Researcher: The target is Regulator of G-protein signaling 1 from Percomorphaceae, with this sequence: FFQFCSAELLLMMSLMAWGESFDRLLECKTGQLVFEDFLKTEYSDENLLFWLACKKYKKIIRVTEMTIAAKQIYTEFVQVGAPRQINIDCVTRDEISKNISQPGPNCFDRAQKLIYGLMENDCYPRFLKSETYQDLLEQAEQQ

The starting minibinder is: QKKFKKKKKHKKKKKKGKKRKRLIRAILYLIYIEALNAAGSNDDDDDDEEEALEMLKIFLEALR

Here is the predicted structure of the unmutated complex.
């Protein structure tokens, strides 16, 4: 009995947390997938994919794995003409390029912060106004 | 001919609305399962969550 009441509260608390901060949305795997789908309709999912790749990159301990991953991120997202090229300034891009042969754990930190800010200030507010997010809130309230 | 086109358009619109309702319910289910896992549920919940997340990804791609 109380478990059913708790389920409705957990659901609403999770959805409201997405609206409280971009961090809360991105901490949720379901939130990441829903937000990614929204970004695809906005033709800007490369930003989230890059951010997630950088998050995974920072968890790498082995130097050989780190070097392989850094080069993959660079070729996919950073270099000029990359298939999912992110919009960063040339100074930031050049700094990554200089370090890519011996990348450290912080190789992408500046770019990741810039891309996070781009999403937080633009796509995230639009996501909160999206039909999908509003439908989720409405449906959860009716339970 | 007009009647046939109108009927076909109405059926497509109704089917799209049904798919959207299933999408919203699937997302709510996953949010709930993820919240349960954060509350310290067993490994069985982790397997269900991973499978359900994969199905949601496929469903979202199909709707796009």
């Amino acid at each position: 009995f109380f478990q059913f009441c708790s389920a409705e509260l957990l659901l609403m608390m999770s959805l409201m947390a997405w609206g409280e901060s971009f961090d809360r949305l991105l901490e949720c795997k379901t939130g990441q997938l829903v937000f990614e789908d929204f970004l695809k309709t906005e033709y800007s999912d490369e930003n989230l994919l890059f951010w997630l790749a950088c998050k995974k990159y920072k968890k790498i301990i082995r130097v050989t794995e780190m070097t392989i991953a850094a080069k993959q991120i660079y070729t996919e997202f950073v270099q000029v003409g990359a298939p999912r090229q992110i919009n960063i300034d040339c100074v930031t891009r050049d700094e990554i390029s200089k370090n890519i042969s011996q990348p450290g754990p912080n190789c992408f930190d500046r770019a990741q912060k810039l891309i996070y800010g781009l999403m937080e200030n633009d796509c995230y507010p639009r996501f909160l106004k999206s039909e999908t997010y509003q439908d989720l809130l409405e449906q959860a309230e009716q339970q | 001919q007009k009647k046939f086109k109108k009927k076909k358009k109405h059926k497509k619109k109704k089917k799209k609305g049904k798919k959207r309702k299933r999408l919203i319910r699937a997302i709510l289910y996953l949010i709930y399962i993820e919240a349960l896992n954060a509350a310290g549920s067993n490994d069985d919940d982790d397997d269900d969550e991973e499978e359900a997340l994969e199905m949601l990804k496929i469903f979202l791609e199909a709707l796009r």

Modeller: The structures and binding effects, however plausible, are all computed rather than measured.

Researcher: Tell me whether E49L with L60A affects binding. On the binder's second helix, Glu49 grazes target Lys29 and Leu60 rests against target Asp37.

Modeller: It seems to: predicted binding improves, and this becomes the parent. Leu49 makes no lasting contact, Ala60 hardly reaches Asp37, and binder Lys57 gains a salt bridge to target Glu36. Removing a greasy side chain from beside a carboxylate may help, but the changes come together, so neither earns the credit.

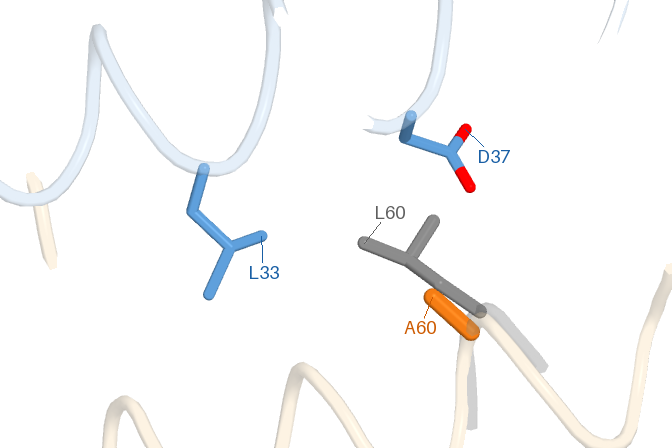
L60A near target Leu33 and Asp37, with the old side chain gray, the new one orange and target residues blue. Throughout, dashed lines are the polar contacts of just the one model drawn; the text follows the consensus of the predictions, so the two can differ.

Researcher: Does Y32Q make it bind better? Tyr32, on the first helix, lies against target Ala7 and Leu10.

Modeller: Yes, predicted binding goes up, and Y32Q is carried forward. Gln32 still touches Ala7 and adds a hydrogen bond to its backbone, which probably suits this spot better than a bulky ring.

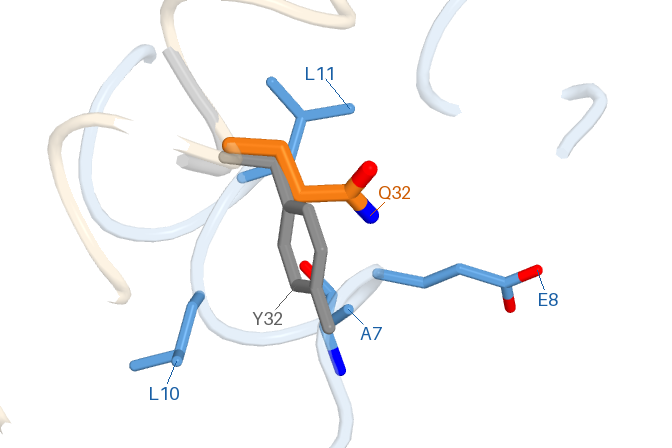
Y32Q beside target Ala7, Glu8, Leu10 and Leu11.

Researcher: Evaluate L28K with I31L, both on the first helix. Leu28 contacts target Leu11, Leu136, Gln139 and Ala140, while Ile31 contacts target Leu11, Leu15, Trp18 and Thr30.

Modeller: This design probably underperforms the parent by a wide margin. The binder shifts, and Lys28 pairs with target Glu8 while leaving Leu136, Gln139 and Ala140. Leu31 loses Leu15 and Trp18. The salt bridge seems a poor trade for the lost hydrophobic packing.

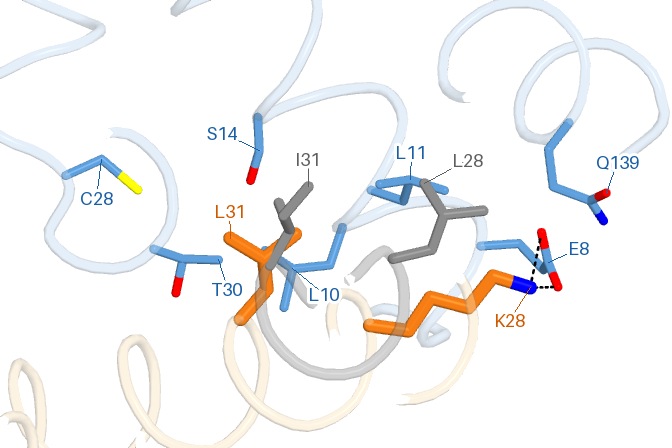
L28K and I31L near target Glu8, Leu10, Leu11, Ser14 and Thr30.

Researcher: Do R20S and L28H leave binding intact? Arg20, on the first helix, forms a salt bridge with target Asp135, and Leu28 sits between target Leu11 and Leu136.

Modeller: No, they are predicted to impair it severely. The pose moves and Ser20 has no stable partner. His28 hydrogen-bonds to the Leu136 backbone but no longer packs against that residue. Either the missing charge or a polar ring among leucines could be responsible.

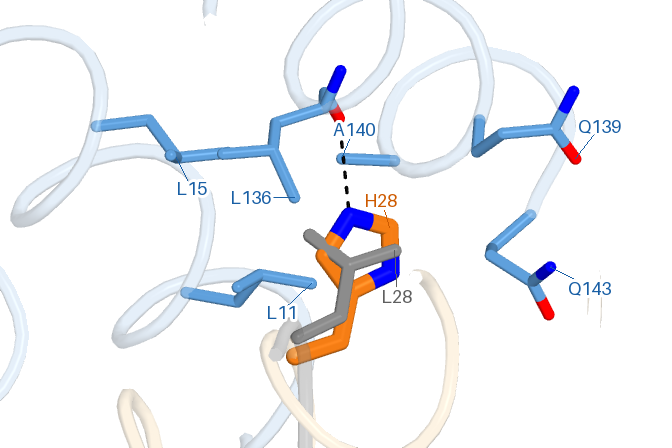
L28H near target Leu11, Leu136, Gln139 and Ala140.

Researcher: Following I31T alone, how does the binder compare with the parent? Ile31 nestles against target Leu11, Leu15, Trp18 and Thr30.

Modeller: It is expected to bind far worse, and no reliable pose emerges. Threonine keeps the branched shape but is smaller and polar, so this pocket likely needs more hydrocarbon.

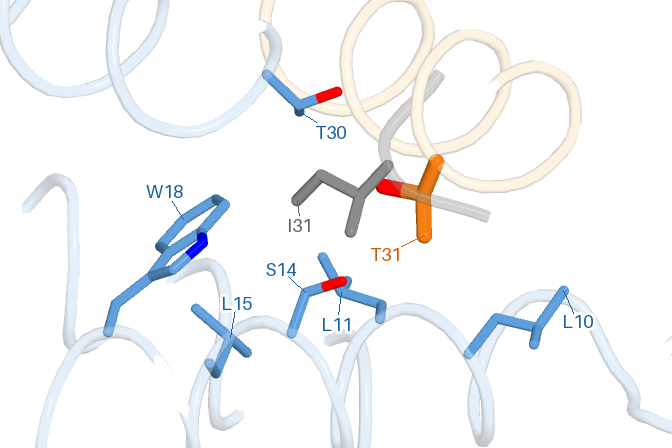
I31T among target Leu11, Leu15, Trp18 and Thr30.

Researcher: Tell me whether R64K affects binding. Arg64, at the binder's tail, forms a salt bridge with target Asp37 and touches Thr41 and the like-charged Lys40.

Modeller: It seems to: predicted binding weakens. Lys64 holds no steady contact, so charge alone appears insufficient. Arginine's broad guanidinium group may grip Asp37 better.

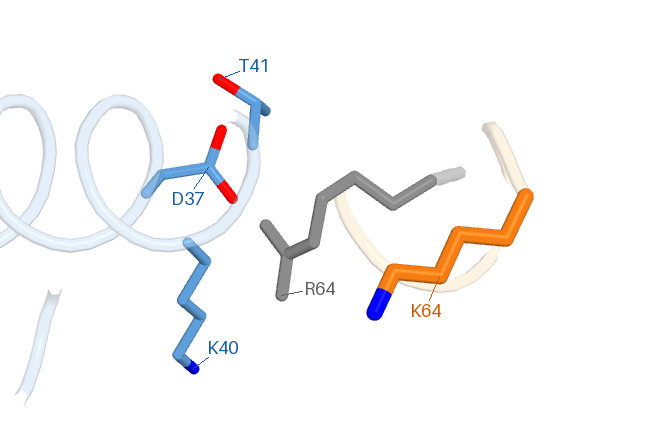
R64K near target Asp37, Lys40 and Thr41.

Researcher: Do K57I and A60L improve binding? On the second helix, Lys57 touches target Leu33 and pairs with target Glu36, close to Lys40. Ala60 only brushes target Asp37.

Modeller: No, the design is predicted to bind worse. Ile57 keeps Leu33 but cannot form the salt bridge, and Leu60 presses on Asp37 again. Binder Glu50 also loses its pairing with target Lys29. This charged edge may be ill suited to extra hydrophobic bulk.

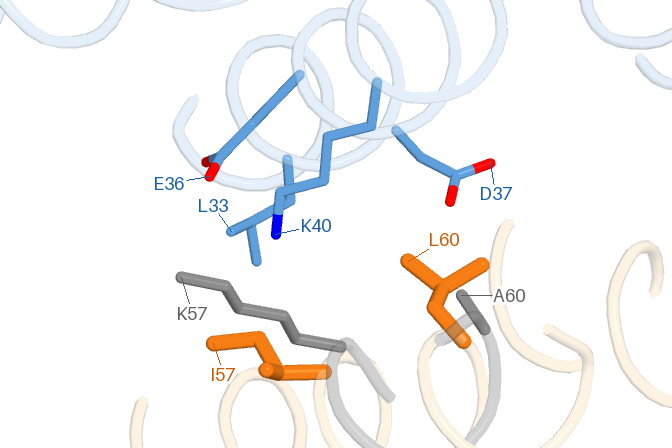
K57I and A60L near target Leu33, Glu36, Asp37 and Lys40.

Researcher: Evaluate L28I with A60N. Leu28 reaches target Leu11, Leu136, Gln139 and Ala140, and Ala60 is just within reach of target Asp37.

Modeller: It probably falls far short of the parent. Asn60 gains a hydrogen bond to Asp37, but Ile28 retains only Leu11 and Gln139. Branching nearer the backbone may fit that site poorly, although Asn60 could share the blame.

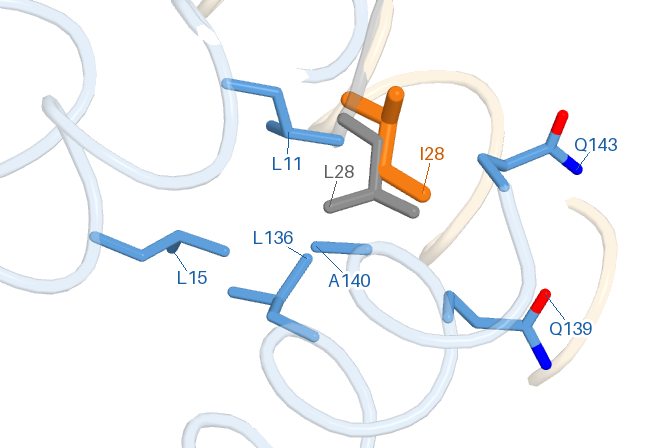
L28I near target Leu11, Leu136, Gln139 and Ala140.

Researcher: Do I24V and E34V, on the first helix, leave binding intact? Ile24 contacts target Asp135, Leu136 and Gln139. Glu34 lies against target Cys28 and Lys29 and hydrogen-bonds to the backbone of Lys29 and Thr30, plus the Thr30 side chain.

Modeller: No, predicted binding drops sharply, with no dependable pose. Valine's side chain cannot make those hydrogen bonds at 34 and offers less packing surface at 24. Both losses could matter.

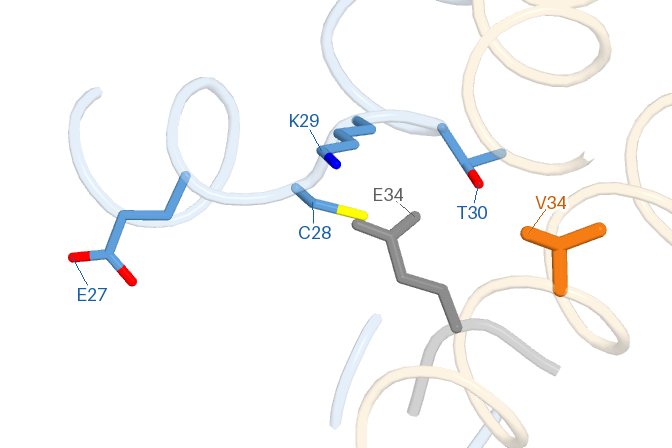
E34V laid onto the parent's pose, near target Glu27, Cys28, Lys29 and Thr30.

Researcher: Following L28Q and I31F, how does the binder compare? Leu28 and Ile31 share target Leu11, with the first also reaching Leu136 and the second Trp18.

Modeller: It is expected to bind much worse, and its placement is uncertain. Glutamine presumably brings polarity to a greasy patch, while phenylalanine may crowd the neighbouring pocket.

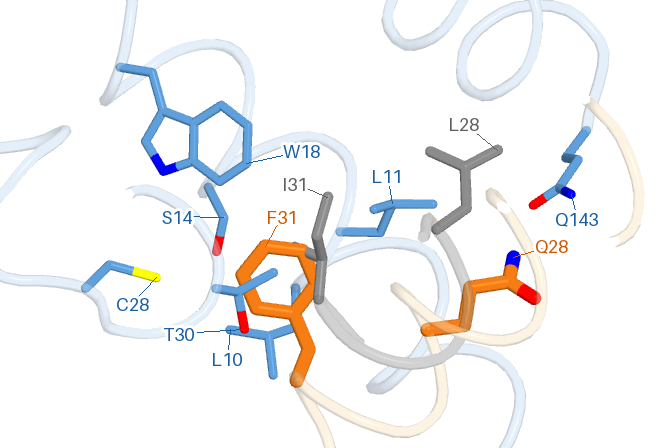
L28Q and I31F near target Leu10, Leu11, Ser14, Trp18 and Thr30.

Researcher: Tell me whether E50Y with R64Y affects binding. Glu50, on the second helix, forms a salt bridge with target Lys29, as Arg64 does with target Asp37.

Modeller: It seems to: modelled binding weakens greatly. Each tyrosine merely skims the former partner. The rings apparently offer little to replace the charge pairs.

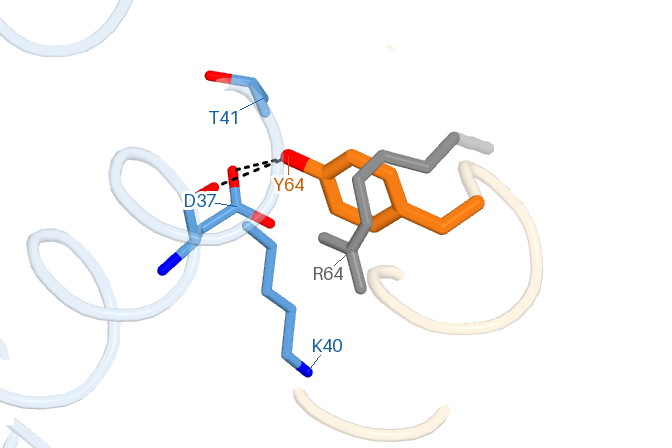
R64Y near target Asp37, Lys40 and Thr41.

Researcher: Do L28W and E50K make it bind better? Leu28 fits among target Leu11, Leu136, Gln139 and Ala140, and Glu50 pairs with target Lys29.

Modeller: No, it is predicted to bind far worse, without a trustworthy pose. Tryptophan may be too large for the site, and Lys50 would face a like charge. Their effects cannot be separated.

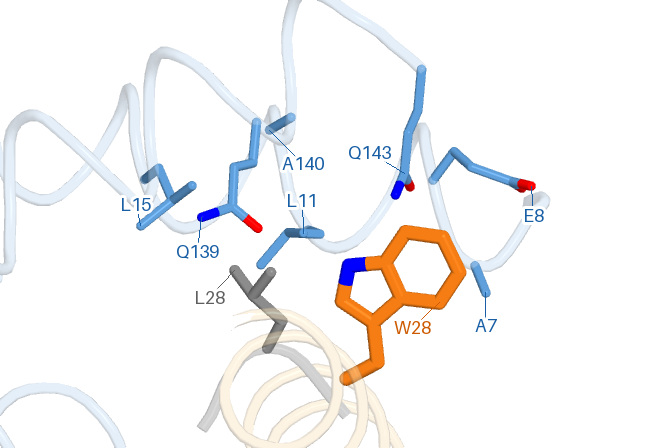
L28W near target Leu11, Leu15, Gln139 and Ala140.

Researcher: Evaluate L30A with I31L. On the first helix, Leu30 scarcely meets target Thr30, while Ile31 contacts target Leu11, Leu15, Trp18 and Thr30.

Modeller: It probably outperforms the parent, and it takes over that role. Leu31 keeps those partners and adds target Ser14, Ala30 stays marginal, and binder Arg20 gains a salt bridge to target Glu131. Leucine may fill the pocket better, though L30A could contribute. This also points to L28K as the likelier problem in the earlier design with I31L.

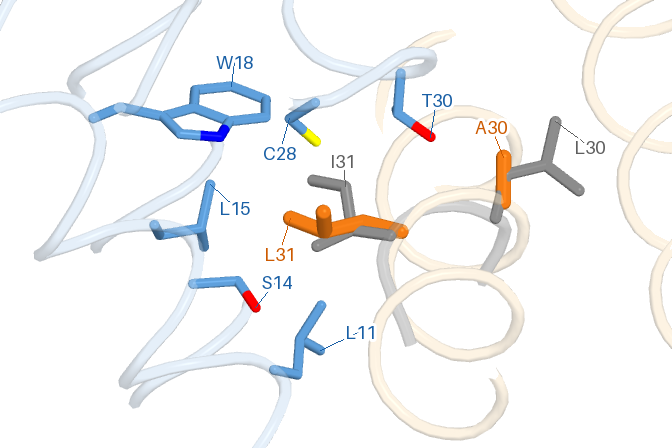
L30A and I31L near target Leu11, Ser14, Leu15, Trp18 and Thr30.

Researcher: Do L49F and K57R leave binding intact? Leu49 grazes target Lys29 and Thr30, and Lys57 now rests on target Leu33.

Modeller: Yes, predicted binding is essentially untouched, and the parent stays. Phe49 leans on Lys29, while Arg57 keeps Leu33 but nears Lys29's positive charge. Binder Glu50 loses its salt bridge, so gains and losses may cancel.

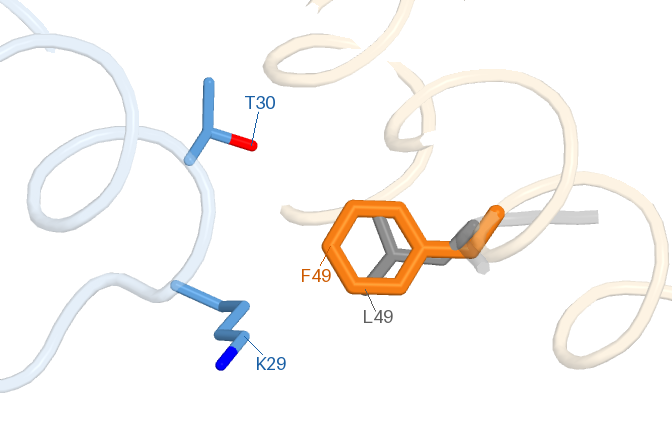
L49F near target Lys29 and Thr30.

Researcher: Following E34Q and L56G, how does the binder compare? Glu34 hydrogen-bonds to target Lys29 and Thr30. Leu56, on the second helix, lightly touches target Thr30, Leu33 and Val34.

Modeller: It is expected to bind far worse, in a shifted pose. Gln34 still bonds to Thr30 but loses Cys28 and Lys29, and Gly56 makes no stable contact. A neutral amide may hold the start of that target helix less well than a carboxylate, and glycine may also loosen the binder's own helix.

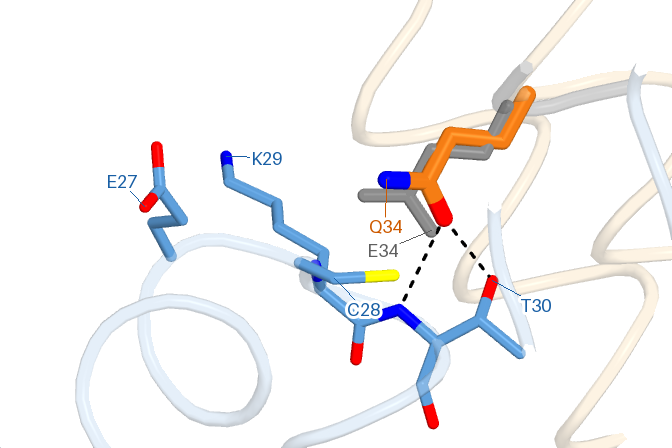
E34Q near target Glu27, Cys28, Lys29 and Thr30.

Researcher: Tell me whether E34F with L36F affects binding. Glu34 bonds to the target backbone at Lys29 and Thr30, and Leu36, also on the first helix, touches target Ala7.

Modeller: It seems to: predicted binding weakens drastically, and no convincing pose is found. Phe34 has no side-chain group to accept those hydrogen bonds, a plausible cause, though the added bulk at 36 may hurt too.

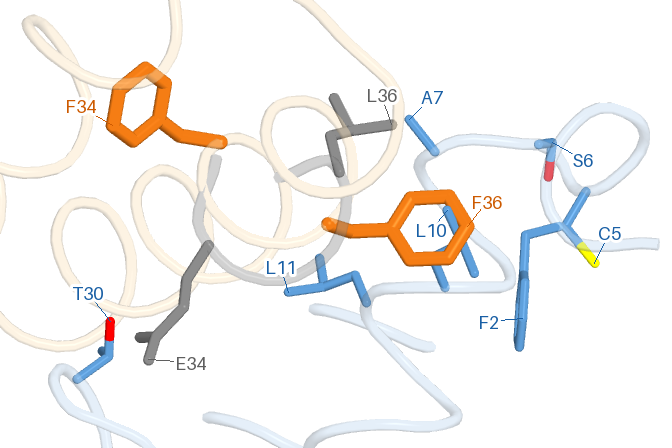
E34F and L36F laid onto the parent's pose, near target Ala7, Leu10, Leu11 and Thr30.

Researcher: Do I24S and I27L improve binding? Ile24 lies on target Asp135, Leu136 and Gln139. Ile27, a helical turn along, contacts target Val34 and Leu136.

Modeller: No, modelled binding is far worse. The binder shifts, Ser24 barely reaches Gln139, and Leu27 trades Val34 for Leu11. Binder Leu28 also loses Leu136, and Arg20 loses Glu131. The packing around Leu136 seems to be disrupted.

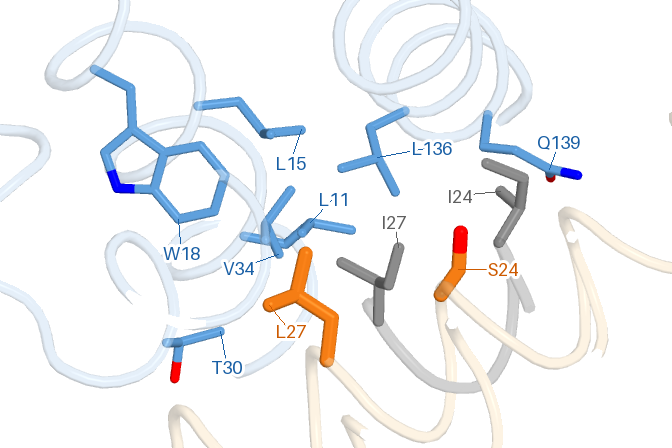
I24S and I27L near target Leu11, Val34, Leu136 and Gln139.

Researcher: Evaluate I24S alone, again replacing the isoleucine that covers target Asp135, Leu136 and Gln139.

Modeller: It probably underperforms the parent badly. Ser24 hydrogen-bonds to Gln139, but the packing is gone, and that bond appears unable to make up for it. I24S is therefore enough for a large predicted loss, leaving the effect of I27L unknown.

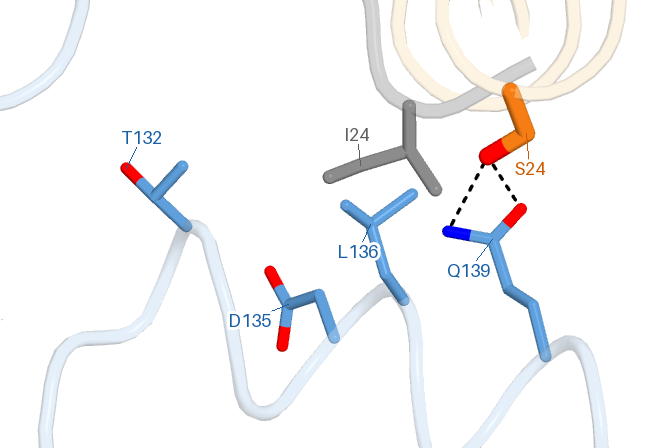
I24S near target Thr132, Asp135, Leu136 and Gln139.

Researcher: Which design is best overall?

Modeller: The one carrying L30A, I31L, Y32Q, E49L and L60A. It has a confidently modelled interface and is predicted to bind far better than the start. Its sequence is: QKKFKKKKKHKKKKKKGKKRKRLIRAILYALQIEALNAAGSNDDDDDDLEEALEMLKIFAEALR

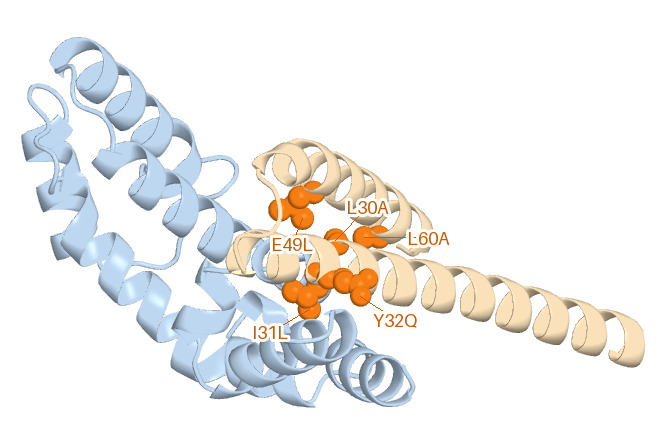
The final complex, with the target pale blue, the binder pale orange and side chains that differ from the start as orange spheres.

Researcher: What does this target want from a binder?

Modeller: The predictions favor an aliphatic stripe on the binder's first helix. Ile24, Ile27 and Leu28 surround target Leu136, and Leu31 fills the pocket by target Leu11, Leu15 and Trp18. Small polar side chains at 24 or 31 are each predicted to be costly on their own. Every design replacing Leu28 or Glu34 also fares far worse, though always with a second change.

Around that stripe, they favor precisely placed polar groups: binder Glu34 at the target backbone of Lys29 and Thr30, Gln32 at target Ala7, and Arg64, rather than lysine, at target Asp37. Binder Arg20 against target Glu131 and Asp135, and Glu50 against target Lys29, look worth keeping on less direct evidence. Alanine appears sufficient at binder positions 30 and 60.

They argue against polar or oversized side chains in the stripe, against replacing charge pairs with aromatic rings, and against giving up hydrophobic packing for a new hydrogen bond or salt bridge.